User: The target is a winged helix-turn-helix transcriptional regulator from Acidithiobacillus thiooxidans.

Target sequence: MRFQTASVLKNIRDVEQHRVFWALIERMRLDNDFNLVIQAEIAVELDMQVQKVSRAIKELVEQGIIVKGAKHGRCCSYKLNPNMVRLMN

Starting minibinder: SEAEEMQEEIKRAMRKFKRQLTKLLKALEEAEEEEDDDEEEEEELEKALEEAADAALVLANKFEDYIEKNPDSSSTYLVIVAYLRNFVRSLQ

Predicted starting complex, target first:
């Protein structure tokens, strides 16, 4: 079981999602309010294709780790899910 | 100030953790591209996993220290700690 969990973390997709999560954290204000996110900037920072960044963000929303906010032009705003502590344990 | 020093410690720990995640991604990509099972590659991948977990633990501890000394801090820090501890736990 432990080795299976480590193998899951070896998955490229999981690590890409973690990298995107931390790029989001760096952009968030301390007051846990919605923050506009420019996915193309994250893609450049991480040297990742924009499509992979977009999918990682979608997955983070689906997992309840972040909450999607209002759309502003081409960009959406996001924040951490304040209830994520319960979801993650 | 003490709070500024703790924020700098968090920034350094975060840079190290981000570097370890990048190293882990590269190790995974190399392992996926190689057709042969390579014992040295496997050892390097396991080392990258361990180093990422260690960096995540250090970072989580720094955030917890900050929360303890700064009770006004955003609930965001608690979420970050939970995320990091879950990351470490998933490697055990």
């Amino acid at each position: 079981m432990r080795f299976q969990t480590a193998s899951v973390l070896k998955n490229i997709r999981d690590v890409e999602q973690h990298r995107v999560f931390w790029a989001l954290i760096e952009r968030m204000r301390l007051d846990n309010d919605f923050n506009l996110v420019i996915q193309a900037e994250i893609a450049v920072e991480l040297d990742m294709q924009v499509q992979k960044v977009s999918r990682a963000i979608k997955e983070l929303v689906e997992q309840g780790i972040i909450v999607k906010g209002a759309k502003h032009g081409r960009c959406c705003s996001y924040k951490l899910n304040p209830n994520m502590v319960r979801l993650m344990n | 100030s003490e709070a500024e020093e703790m924020q700098e410690e968090i920034k350094r720990a975060m840079r190290k953790f981000k570097r370890q995640l990048t190293k882990l991604l590269k190790a995974l990509e190399e392992a996926e591209e190689e057709e042969d099972d390579d014992e040295e590659e496997e050892e390097e991948l396991e080392k990258a996993l361990e180093e990422a977990a260690d960096a995540a633990l250090v970072l989580a501890n720094k955030f917890e220290d900050y929360i303890e000394k700064n009770p006004d801090s955003s609930s965001t820090y608690l979420v970050i700690v939970a995320y990091l501890r879950n990351f470490v736990r998933s490697l055990q």

Where do the two meet?

Expert: Mostly along the binder's first and third helices. Helix 1 follows the target from Ile12 and Val15 to Trp22 and Glu26. Helix 3 also meets target Trp22 and extends over target Leu30, Leu80, Met84 and Val85. All structures and outcomes here are computed predictions, untested by experiment.

User: The first round is L28A. What does it do?

Expert: Binder Leu28, in helix 1, rests against target Ile12 and Val15. With alanine the design ranks worse, so the starting sequence remains the working design. Ala28 reaches only target Ile12, and binder Leu25 loses its contact with that residue. A methyl group is probably too short to cover this hydrophobic patch.

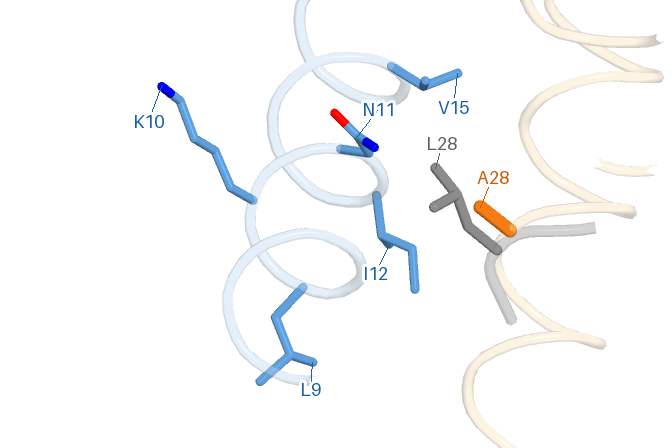
L28A beside target Ile12 and Val15, with the old side chain gray, the new one orange and target residues blue. In every panel, a dashed line is a polar contact in that particular model; some don't hold up in repeat predictions, and the text doesn't count them.

User: What about K18L, S74N and F87L together?

Expert: Binder Lys18, in helix 1, forms salt bridges with target Glu26 and Glu45. The binder's loop residue Ser74 hydrogen-bonds to the backbone of target Leu30, and its Phe87, in helix 3, touches target His18. The combination is a predicted loss and is dropped.

Leu18 trades the salt bridges for contact with target Trp22, Asn74 adds a bond to the backbone of target Asp31, and Leu87 touches target Leu9 as well as His18. No single mutation can be blamed.

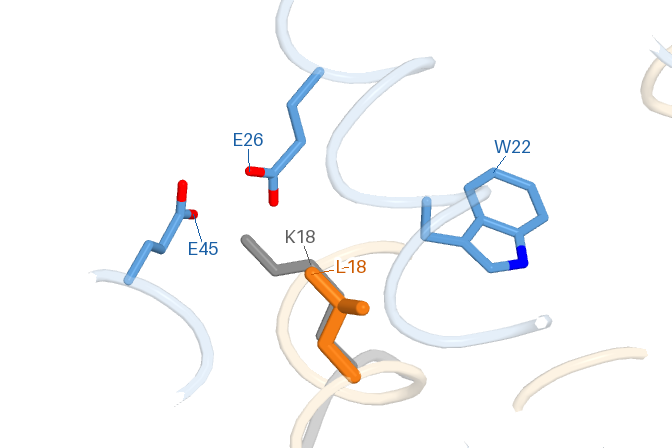
K18L with target Trp22, Glu26 and Glu45.

User: How do E29K and A31V fare?

Expert: Both sit in helix 1. Binder Glu29 touches target Ile12 and lies near the like-charged target Glu16, while binder Ala31 has no consistent contact. Predicted affinity is higher, and both mutations enter the working design.

Lys29 still meets target Ile12, and Val31 grazes target Val8. Relief of charge repulsion is a plausible reason, though the two mutations are not tested separately.

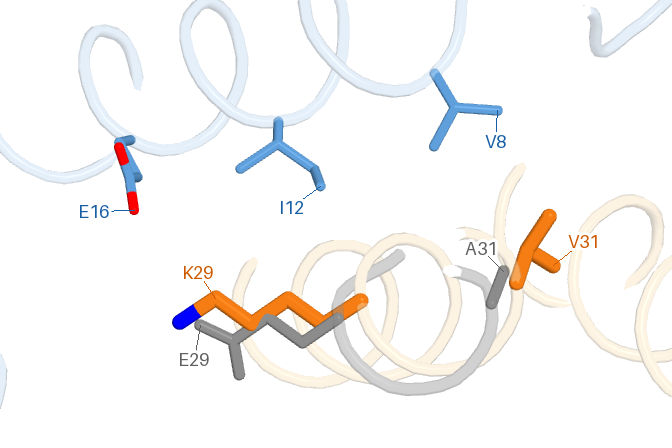
E29K and A31V with target Val8, Ile12 and Glu16.

User: What happens with L25A?

Expert: Binder Leu25, in helix 1, nestles among target Ile12, Val15, Glu16 and Arg19. The mutant ranks worse than the working design, so leucine stays. Ala25 only brushes target Ile12, Val15 and Arg19, and binder Lys29 comes off Ile12. Leucine likely fills a space that alanine leaves open.

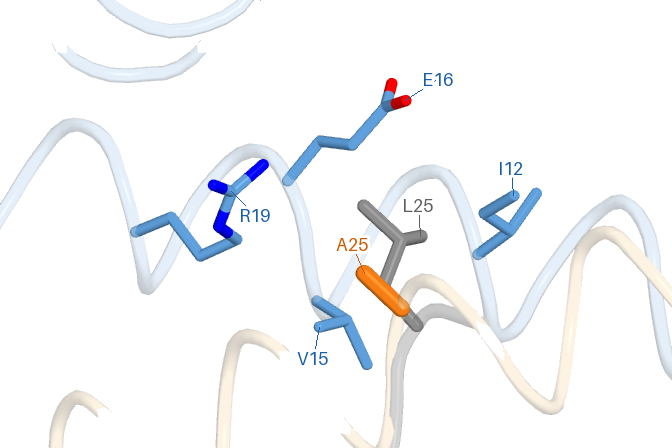
L25A among target Ile12, Val15, Glu16 and Arg19.

User: And L28F with L84K?

Expert: Binder Leu28 currently contacts target Asn11, Ile12 and Val15, and binder Leu84, in helix 3, lies against target Trp22. Predicted affinity is lower, and neither mutation is kept.

The binder shifts on the target. Phe28 additionally reaches target Leu9 and Lys10, while Lys84 finds no lasting partner. The bulky ring may force the shift, or losing a hydrophobic contact with the tryptophan may be the cost.

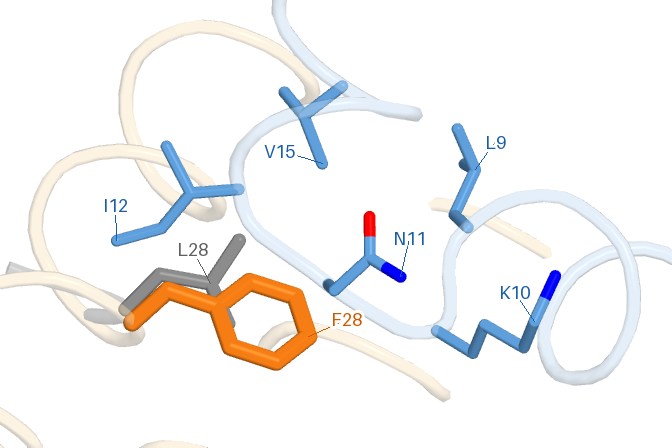
L28F near target Leu9, Lys10, Asn11, Ile12 and Val15, with the old binder laid onto the new pose.

User: What does L25I do?

Expert: It replaces the binder leucine that touches target Ile12, Val15, Glu16 and Arg19 with its isomer. The result is a predicted loss, and Leu25 remains. Ile25 misses target Arg19, and binder Lys29 again loses target Ile12. Isoleucine branches closer to the backbone, so shape seems to matter here along with hydrophobicity.

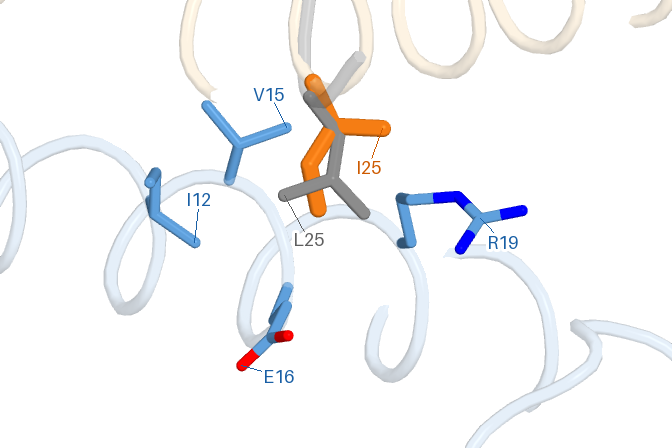
L25I with target Ile12, Val15, Glu16 and Arg19.

User: How about R89Q?

Expert: Binder Arg89, near the end of helix 3, just skims target Met88. Glutamine ranks worse and is set aside. It makes no stable contact, and binder Ile80 loses target Leu30 and Leu80. The effect may be indirect, since the arginine's own contact explains little.

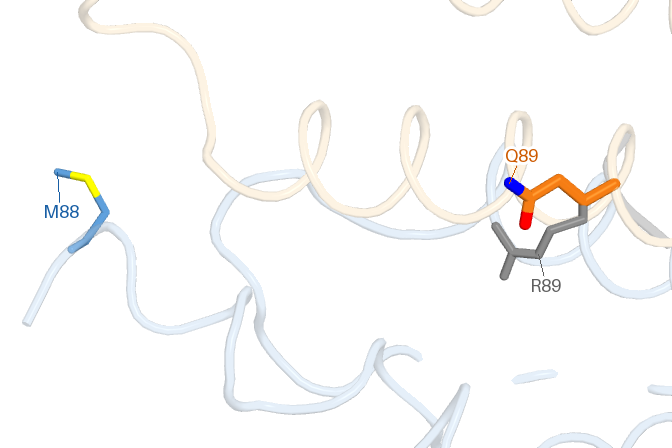
R89Q beside target Met88.

User: What comes of E32A?

Expert: Binder Glu32, in helix 1, presses against target Val8, Leu9 and Ile12. Alanine brings a predicted gain and joins the working design. It touches the same residues only lightly. All are hydrophobic, so the benefit probably comes from removing a carboxylate from a place where it is poorly solvated.

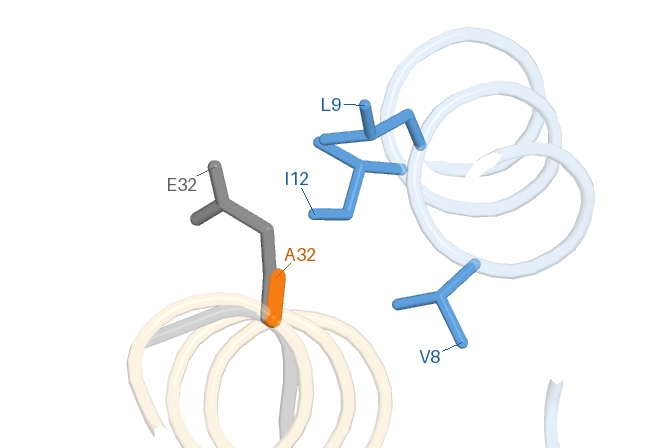
E32A with target Val8, Leu9 and Ile12.

User: This round combines K18Q, L25D and A82S. How does it rank?

Expert: Binder Lys18 pairs with target Glu26 and Glu45, and binder Leu25 sits among target Ile12, Val15, Glu16 and Arg19. In helix 3, binder Ala82 grazes target Met88. The variant ranks far worse and is discarded.

Gln18 hydrogen-bonds to target Glu26 and the backbone of Trp22, and Ser82 meets target Val85. Asp25 forms a salt bridge with target Arg19, but loses target Ile12 and puts negative charge near target Glu16. Given the earlier single mutations at position 25, aspartate is a likely contributor, though its share is unknown.

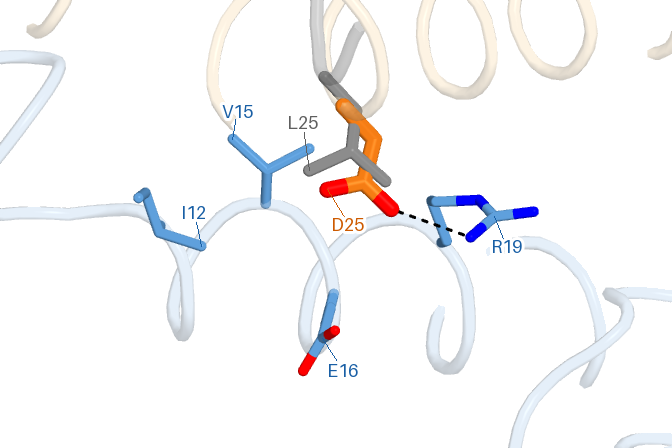
L25D among target Ile12, Val15, Glu16 and Arg19.

User: What is the effect of V79A?

Expert: Binder Val79, in helix 3, lies on target Leu80, Met84 and Val85. Predicted affinity is about the same, and the working design keeps valine. Ala79 makes only glancing contact with target Met84 and Val85, while binder Tyr83 picks up target Met88. That may compensate, or the valine may simply contribute little.

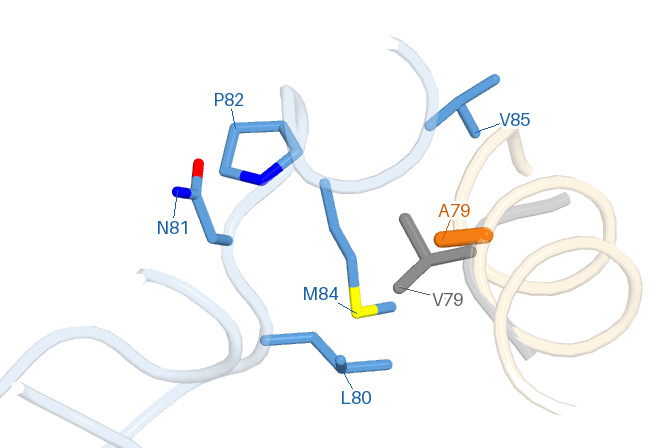
V79A with target Leu80, Met84 and Val85.

User: And D37S plus E42A?

Expert: Binder Asp37, in a loop, has no regular partner at this stage. Binder Glu42, in helix 2, lies against target Arg2 and Phe3 and forms a salt bridge with the arginine. The pair gives a predicted loss and is not carried forward.

Ser37 has no regular partner either, and Ala42 merely brushes target Phe3. The missing salt bridge and packing are the likeliest cause, although an effect on the loop is possible.

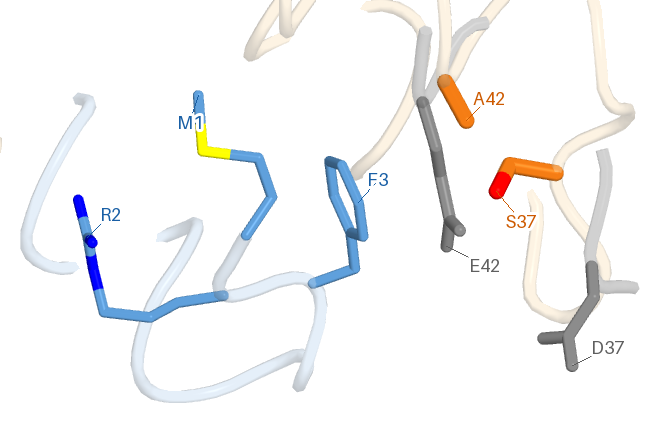
E42A and D37S with target Met1, Arg2 and Phe3.

User: What do M14L, K18I and E33A do?

Expert: All are in helix 1. Binder Met14 touches target Trp22, binder Lys18 has its salt bridges to target Glu26 and Glu45, and binder Glu33 makes no sustained contact. This design ranks better and becomes the working design.

Leu14 covers target Trp22, Ile25 and Glu26, Ile18 joins it on the tryptophan, and Ala33 remains without a partner. Binder Lys29 also forms a salt bridge with target Glu16. Fuller hydrophobic cover around the tryptophan may explain the gain. Yet K18L reaches the same ring in a combination that ranks worse, so that contact alone is no guarantee.

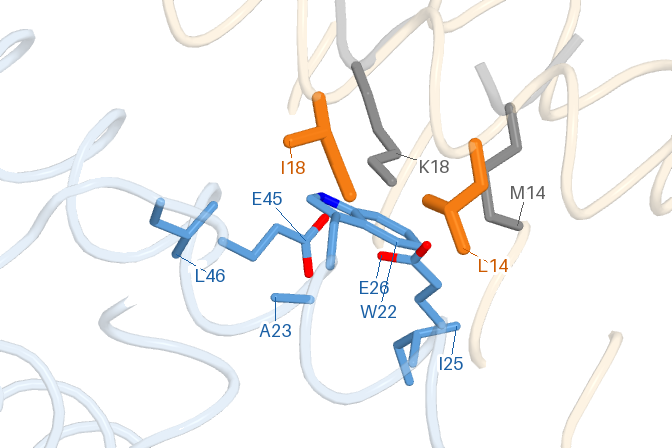
K18I and M14L with target Trp22, Ile25, Glu26 and Glu45.

User: How does a round of L28K, E35R and L45M turn out?

Expert: Binder Leu28 now contacts target Val8, Asn11, Ile12 and Val15. The binder's loop residue Glu35 has no settled contact, and its Leu45, in helix 2, leans on target Phe3. Predicted affinity is much lower, so none is kept.

Lys28 hydrogen-bonds to the target backbone at Val8 and Leu9 but leaves target Val15. Met45 only grazes target Leu9, and Arg35 finds no partner. The salt bridge from binder Lys29 to target Glu16 also disappears. A charge in the hydrophobic patch plausibly accounts for part of the loss.

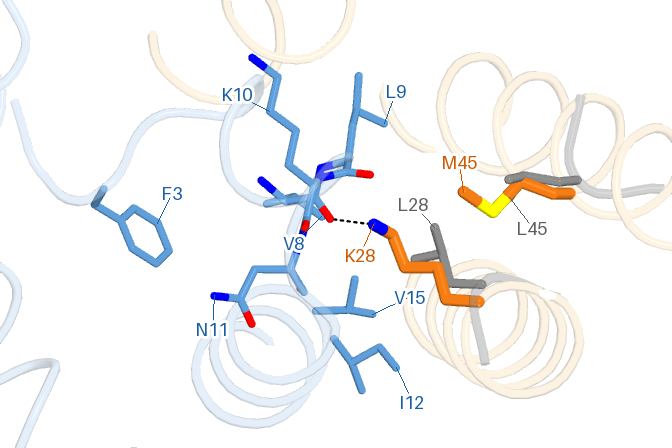
L28K and L45M with target Phe3, Val8, Leu9, Ile12 and Val15.

User: What about L14M, L25A and T76N?

Expert: Binder Leu14 covers target Trp22, Ile25 and Glu26, and binder Leu25 meets target Ile12, Val15, Glu16 and Arg19. In helix 3, binder Thr76 touches target Leu30 and Leu80. There is a large predicted loss, and the working design stands.

Met14 and Asn76 keep the same partners, but Ala25 scarcely reaches target Val15, and binder Asp37 and Glu42 lose contacts with the target's first three residues. L25A is unfavorable alone and probably contributes, while the other two may add to the cost.

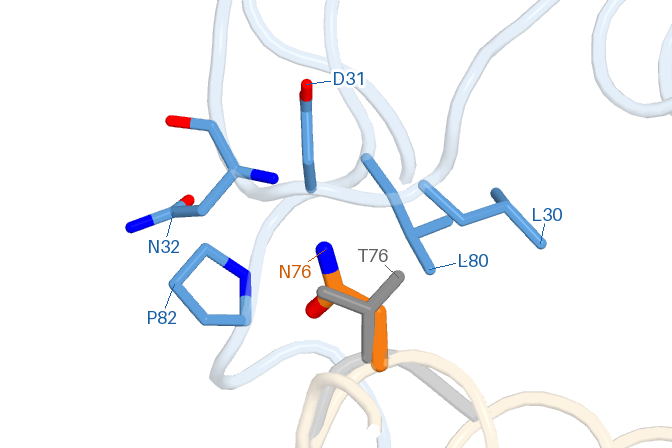
T76N with target Leu30 and Leu80.

User: And T76L on its own?

Expert: Binder Thr76 sits against target Leu30 and Leu80. Leucine ranks worse, so threonine stays. Leu76 keeps both partners and adds target Pro82, so the contacts do not explain the result. The site may prefer a compact side chain.

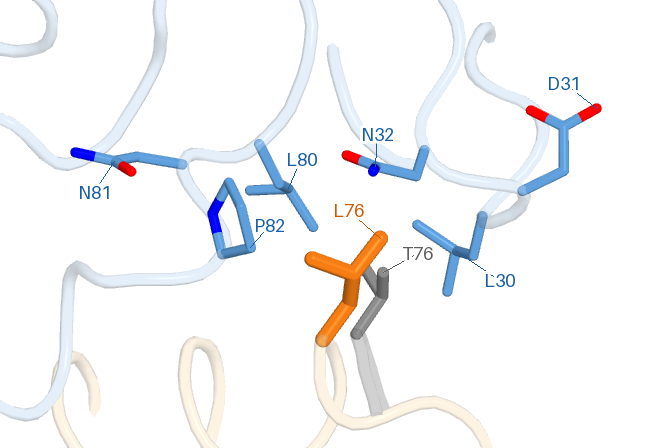
T76L with target Leu30, Leu80 and Pro82.

User: What happens with L14I, L25S and Y83L?

Expert: Binder Leu14 lies on target Trp22, Ile25 and Glu26, and binder Leu25 on target Ile12, Val15, Glu16 and Arg19. Binder Tyr83, in helix 3, spans target His18, Phe21, Trp22, Ile65, Met84 and Met88. Predicted affinity is lower, and the set is dropped.

Ile14 keeps its partners, Ser25 only skims target Val15 and Glu16, and Leu83 retains just target Met88. Reduced packing at binder positions 25 and 83 is the likely cause, though their effects cannot be separated.

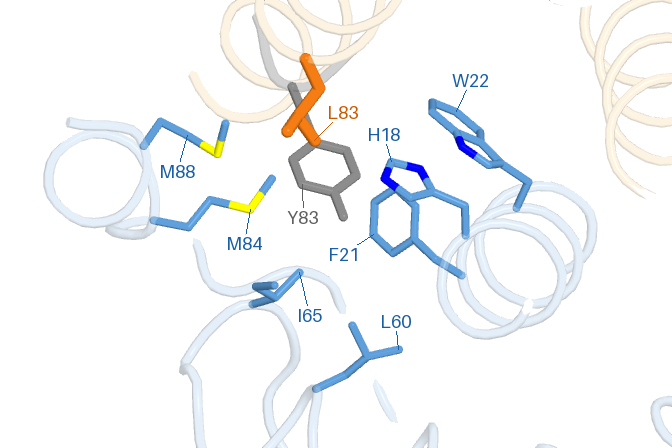
Y83L with target His18, Phe21, Trp22, Ile65, Met84 and Met88.

User: Which design ranks best overall?

Expert: The working design carrying M14L, K18I, E29K, A31V, E32A and E33A. It ranks far better than the start, and its interface is predicted with confidence.

Final sequence: SEAEEMQEEIKRALRKFIRQLTKLLKALKEVAAEEDDDEEEEEELEKALEEAADAALVLANKFEDYIEKNPDSSSTYLVIVAYLRNFVRSLQ

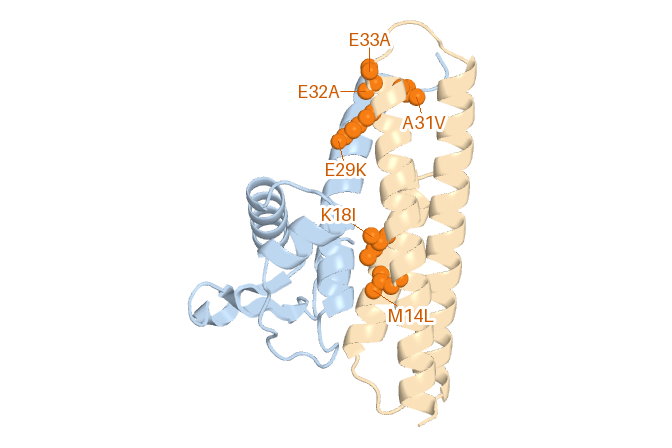
The final complex, with the target pale blue, the binder pale orange and side chains that differ from the start as orange spheres.

User: What does this target want from a binder?

Expert: The predictions favor leucines at binder positions 25 and 28, covering target Ile12 and Val15. Alanine at either ranks worse, as does isoleucine at 25, and both combinations that put a charge there rank far worse. Nearby, they favor alanine over glutamate at binder position 32 and, less certainly, lysine at 29 opposite target Glu16.

Around target Trp22, the favored design places the binder's hydrophobic Leu14, Phe17, Ile18, Ile80 and Leu84, along with the broad ring of Tyr83. Support for these comes only from modelled contacts and combined mutations. Toward the edges, the predictions favor keeping binder Thr76 and Arg89, and probably Glu42 against target Arg2, whereas binder position 79 tolerates alanine.

They argue against shrinking or charging the central leucines, placing acids beside target Glu16 or its hydrophobic neighbors, and enlarging a side chain merely to touch more of the target.